# Nanobody substitutions against a response regulator receiver protein

The surface covered by this nanobody consisted mainly of a helix, a neighbouring strand and the loops beside them, on a response regulator receiver protein from Desulfovibrionales. The helix offered mostly small side chains and an aspartate, while the strand offered larger hydrophobic groups. Every structure here was predicted, and every verdict on binding was computed from those models rather than measured.

Target sequence: MDDTLRVLLVDDEESYLETAAKIFRRKGIDVELCSIGKNVVDILKDKRCQVVVLDLKMPGMTGQEVLREIKGSLPAVQVIILTGHATSDDAAVCLTSGAFDFLIKPIEMSHLLDRVKVAYEMWKLSSDT

Starting nanobody: QVQLVESGGGLVQPGGSLRLSCAASGFTFDGLIDGILGWFRQAPGQGLEAVAAIIVDSGTAYYADSVKGRFTISRDNSKNTLYLQMNSLRAEDTAVYYCAAFSSDPRDNGYSVQYWGQGTLVTVSS

Residues are numbered sequentially along each chain, not by an antibody convention. In the starting model, binder I36 in CDR1 and A53, I55 and Y62 in CDR2 lay against the target helix between S88 and V93. In CDR3, binder Y111 reached both the helix and target F102, while binder N109 hydrogen-bonded to the backbone of target P106. Each candidate was made from, and compared with, the best design so far, called the parent.

1. D108→R/G110→S, both in CDR3, was predicted to improve binding. Binder D108 had no consistent partner, whereas the arginine rested against target H111. Binder G110 had only grazed target F102 and I104, and the serine settled against target L103. Either new contact could have helped, and both substitutions were carried forward in the new parent.

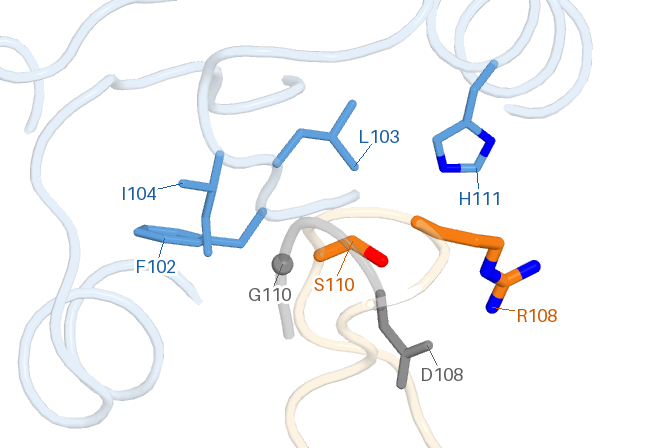
D108→R/G110→S beside target F102, L103, I104 and H111, with old side chains in gray, new ones in orange and target residues in blue. Here and below, any dashes link polar atoms that lie close in one sampled model; the text counts only contacts that most of the models share.

2. I36→Q/Y62→L was strongly disfavored by the calculation. In the parent, binder I36 touched target S88, while binder Y62 hydrogen-bonded to target D89 and lay across D89, A92 and V93. Leucine cannot make that hydrogen bond, and glutamine is far more polar than isoleucine. The candidate could not be placed reliably on the target, so both explanations remained conjecture.

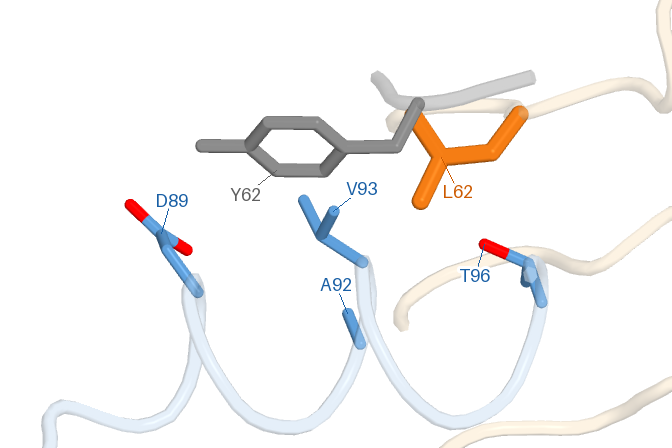
Y62→L with target D89, A92, V93 and T96.

3. R108→N/Y111→R was computed to be unfavorable. Binder Y111 had contacted target T87, S88, A91 and F102, hydrogen-bonded to the S88 backbone and paired its own backbone with that of F102. Arginine merely brushed target I104, and the asparagine at binder 108 lost target H111. Binder N109 and S110 also lost contacts with the strand, although the backbone of binder D34 gained a hydrogen bond to target S88. The tyrosine may have anchored CDR3, but its effect was not isolated.

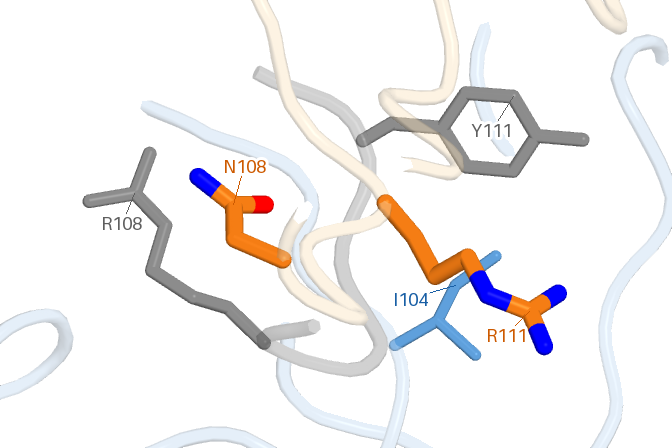
R108→N/Y111→R near target I104, with the old binder superimposed on the new pose.

4. D34→G, in CDR1, was predicted to impair binding severely. Aspartate and glycine both made only marginal contact with target S88, so the local contacts did not explain the result. Elsewhere, binder I36 gained contact with target A91, and binder framework residue D65 lost its salt bridge to target R68. The substitution may have altered the loop and, through it, how the nanobody sat.

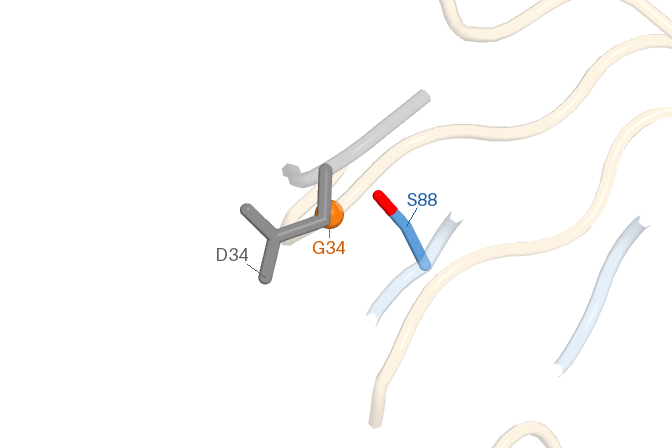
D34→G next to target S88.

5. R108→N/N109→H was computed to be highly unfavorable. Binder N109 had lain against target I104, paired backbones with it and hydrogen-bonded to the backbone of target P106. Histidine only skimmed those residues, and the asparagine at binder 108 made just glancing contacts with target I104, P106 and H111. Losing the hydrogen bonds was a plausible cost, though it could not be separated from losing the arginine.

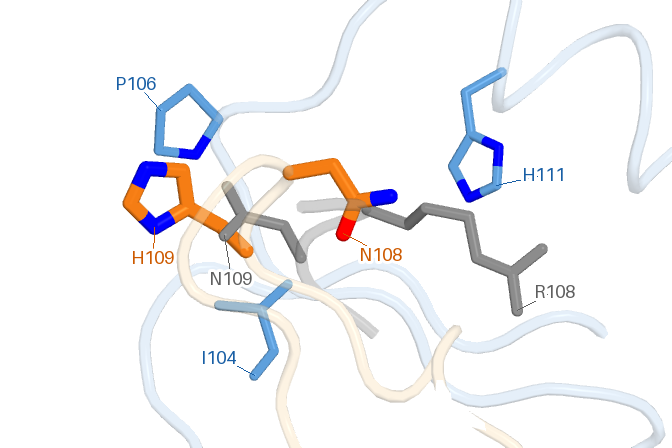
R108→N/N109→H with target I104, P106 and H111.

6. Y62→V/S110→Y was heavily disfavored by the calculation. No dependable model of the complex emerged, leaving only the parent's contacts as a guide. Valine lacks the reach and the hydroxyl that binder Y62 brought to target D89, A92 and V93. Tyrosine at binder 110 also added considerable bulk where a small serine had met target L103.

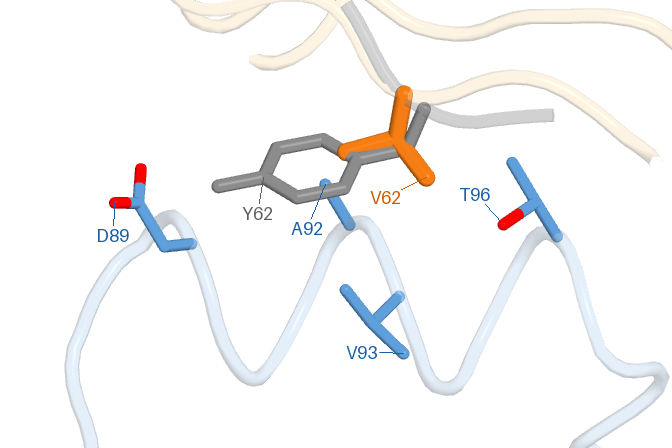
Y62→V alongside target D89, A92, V93 and T96.

7. I55→Q/R108→L was predicted to impair binding greatly. Binder I55 had rested on target S88 and D89, and binder R108 on target H111. The substitutions made the first position polar and stripped the charge from the second. Either might have mattered, but the candidate's placement was too uncertain to show new contacts.

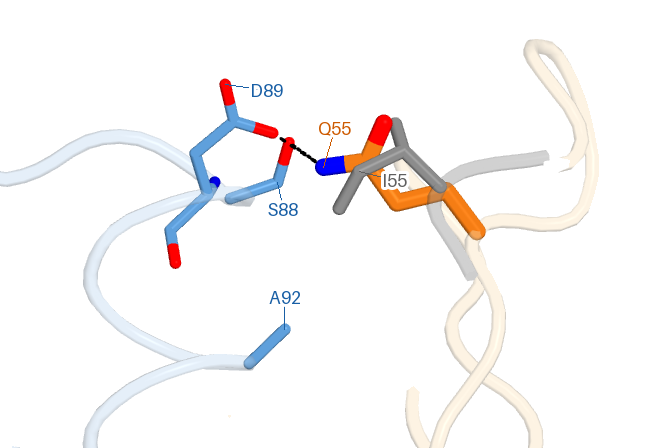
I55→Q with target S88, D89 and A92.

8. D34→L was computed to be very unfavorable. Leucine, like aspartate, scarcely reached target S88. As with glycine, binder I36 gained target A91 and binder D65 lost its salt bridge to target R68. Binder S110 and Y111 also lost their packing against target L103 and S88, respectively. Since both a tiny and a bulky replacement fared badly, the aspartate's charge or polarity probably supported the interface indirectly.

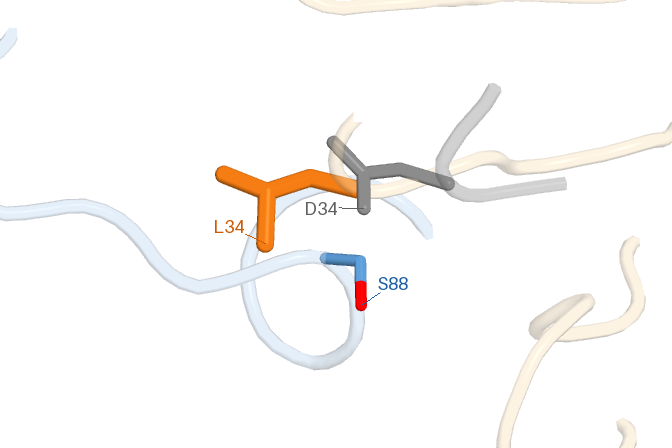
D34→L beside target S88.

9. Y62→F/N109→D was strongly disfavored by the calculation. Both substitutions roughly preserved shape, yet the complex could not be modelled with confidence. Phenylalanine lacks the hydroxyl that binder Y62 offered to target D89. Aspartate cannot donate a side-chain hydrogen bond, as binder N109 had to the backbone of target P106. The result suggested that polar chemistry mattered at one or both sites.

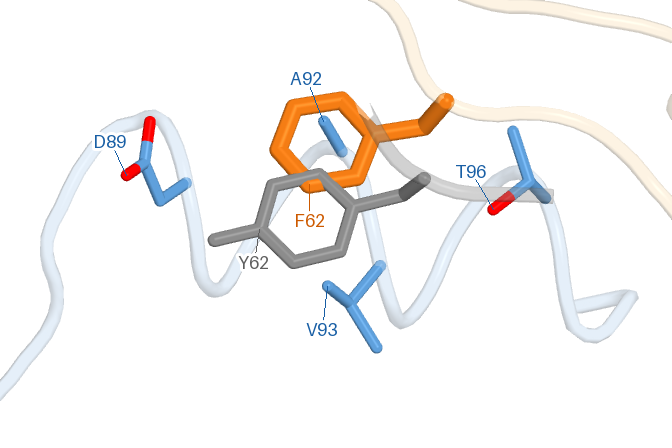
Y62→F near target D89, A92, V93 and T96.

10. A53→L/Y62→A, both in CDR2, was predicted to impair binding by a wide margin. Binder A53 and Y62 had both touched target A92. Leucine may have crowded that spot, while alanine removed the ring and hydroxyl that had met the helix. Without a trustworthy pose, neither effect could be confirmed, and candidate 1 remained the parent.

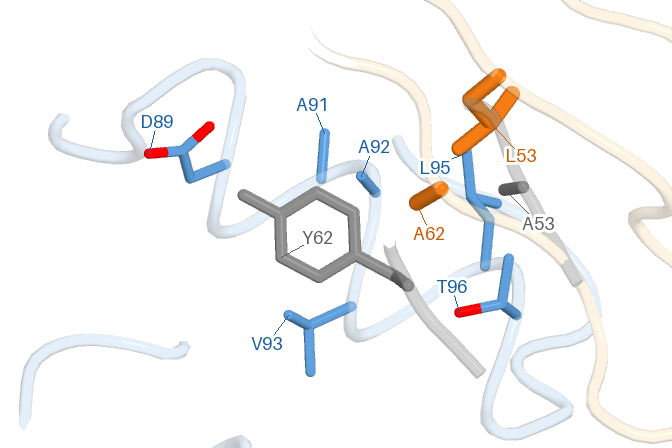
A53→L/Y62→A with target D89, A91, A92, V93, L95 and T96.

11. D30→E/S104→Y was favored by the calculation. Binder position 30, in CDR1, made no lasting target contact with either side chain. In CDR3, binder S104 had also lacked a partner, but the tyrosine reached target I104, and binder N109 gained a hydrogen bond to that residue's backbone. An aromatic ring suits a hydrophobic isoleucine, although an indirect contribution from the glutamate could not be excluded. Both substitutions passed into the new parent.

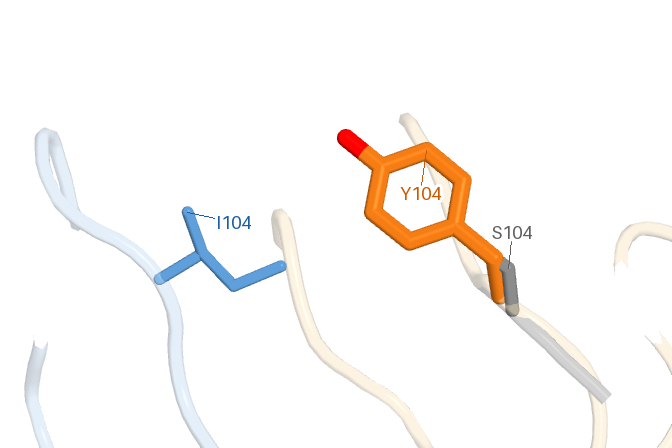
S104→Y beside target I104.

12. F102→L, in the binder's CDR3, was computed to be favorable. The phenylalanine had pressed against target L95, whereas the smaller leucine hardly touched it. Reduced contact did not by itself explain the gain, though leucine might have let the loop settle more comfortably. This candidate became the parent.

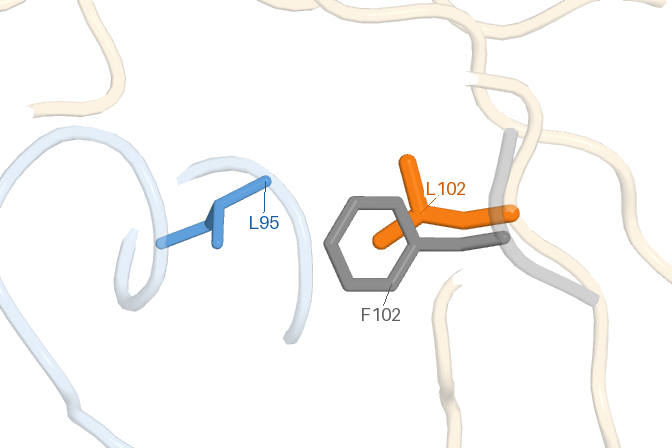
Binder F102→L next to target L95.

13. N109→G was predicted to impair binding. Glycine kept the backbone pairing with target I104 but lost the packing against it, along with the side-chain hydrogen bonds to the backbones of target I104 and P106. Because this substitution came alone, it suggested that the asparagine side chain contributed something beyond the backbone pairing.

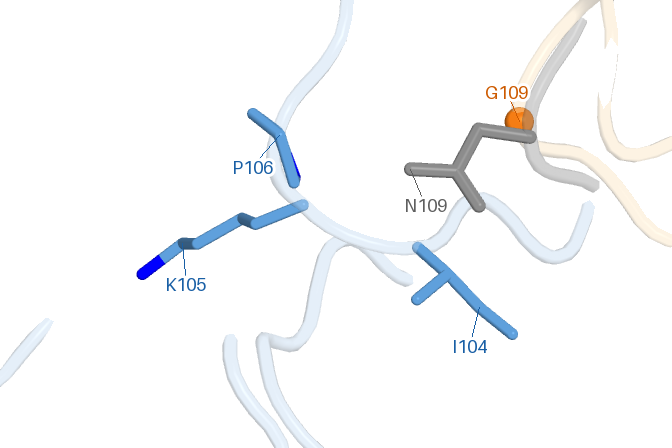
N109→G with target I104, K105 and P106.

14. R107→L/N109→V was disfavored by the calculation. Neither residue at binder 107, in CDR3, had a stable target contact. Valine preserved both packing and backbone pairing with target I104 but could not supply the asparagine's side-chain hydrogen bonds. Binder A53 also lost contact with target A92. This fitted a need for the amide at binder 109, although R107→L might have contributed.

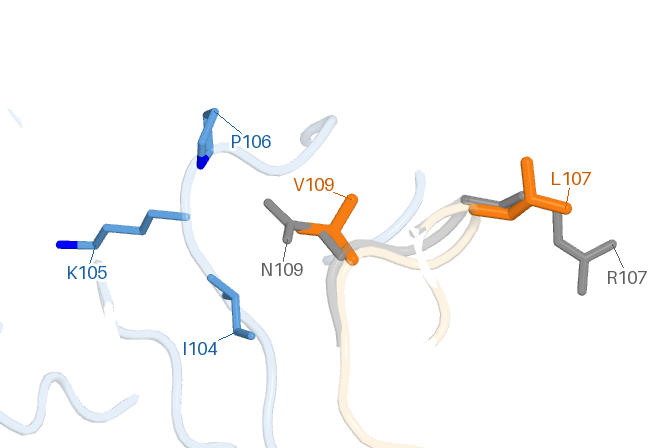
R107→L/N109→V near target I104, K105 and P106.

15. I36→H/N109→W was computed to be highly unfavorable. Binder I36 had lain against target S88 and A92, while histidine hydrogen-bonded to S88 and touched A91 and A92. Tryptophan kept the backbone pairing with target I104 and reached target I107, E108 and H111, and binder framework residue A50 gained target T96. These additions apparently did not compensate for the lost amide hydrogen bonds, a poorer fit at binder 36, or both.

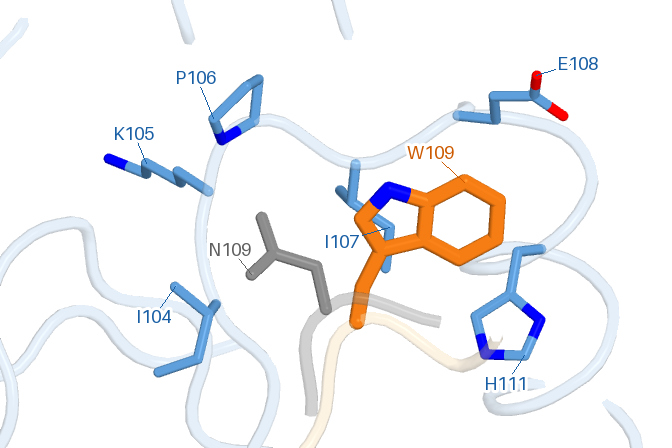
N109→W with target I104, K105, P106, I107, E108 and H111.

16. I36→H/S110→Y was predicted to impair binding sharply. Histidine again traded packing against target S88 for a hydrogen bond and stayed on target A92. Tyrosine touched target L103, as serine had. The backbone of binder D34 gained a hydrogen bond to target S88, but binder N109 lost its side-chain bond to the backbone of target I104. Either ring may have shifted the loops, and neither substitution was kept.

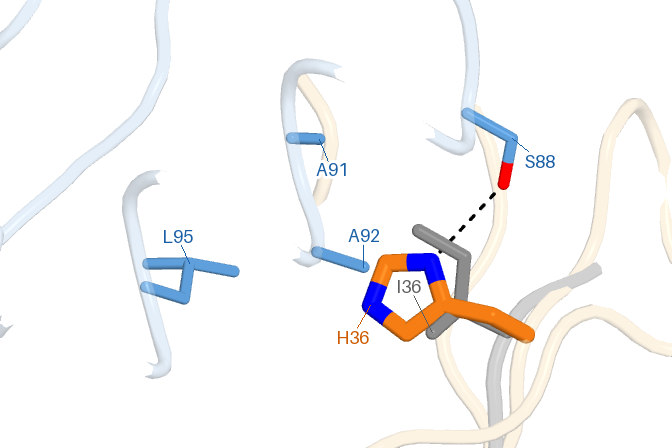
I36→H beside target S88, A91, A92 and L95.

The best design overall was candidate 12, carrying D30→E/F102→L/S104→Y/D108→R/G110→S. It was predicted to bind far better than the starting nanobody, and its interface was modelled with confidence.

Final nanobody: QVQLVESGGGLVQPGGSLRLSCAASGFTFEGLIDGILGWFRQAPGQGLEAVAAIIVDSGTAYYADSVKGRFTISRDNSKNTLYLQMNSLRAEDTAVYYCAALSYDPRRNSYSVQYWGQGTLVTVSS

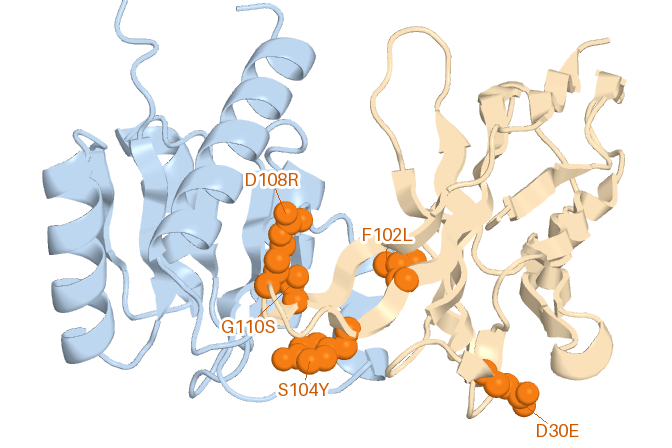
The whole final complex, with the target in pale blue, the binder in pale orange and side chains that differ from the start as orange spheres.

On the target helix, the predictions favored aliphatic binder residues, with isoleucine at 36 and 55 and a small alanine at 53. They also favored tyrosine at binder 62, hydrogen-bonded to target D89, and at binder 111, bridging helix and strand. These preferences all came from paired substitutions, so their individual weights remained uncertain.

Along the target strand, the clearest preference was asparagine at binder 109, whose amide engaged the backbones of target I104 and P106. The favored combinations surrounded it with binder Y104, R108 and S110, against target I104, H111 and L103, respectively, and leucine was preferred to phenylalanine at binder 102. The calculations argued against replacing binder Y62 or N109, against combinations placing rings at binder 36 or 110, and against removing binder D34, despite its slight direct contact with the target.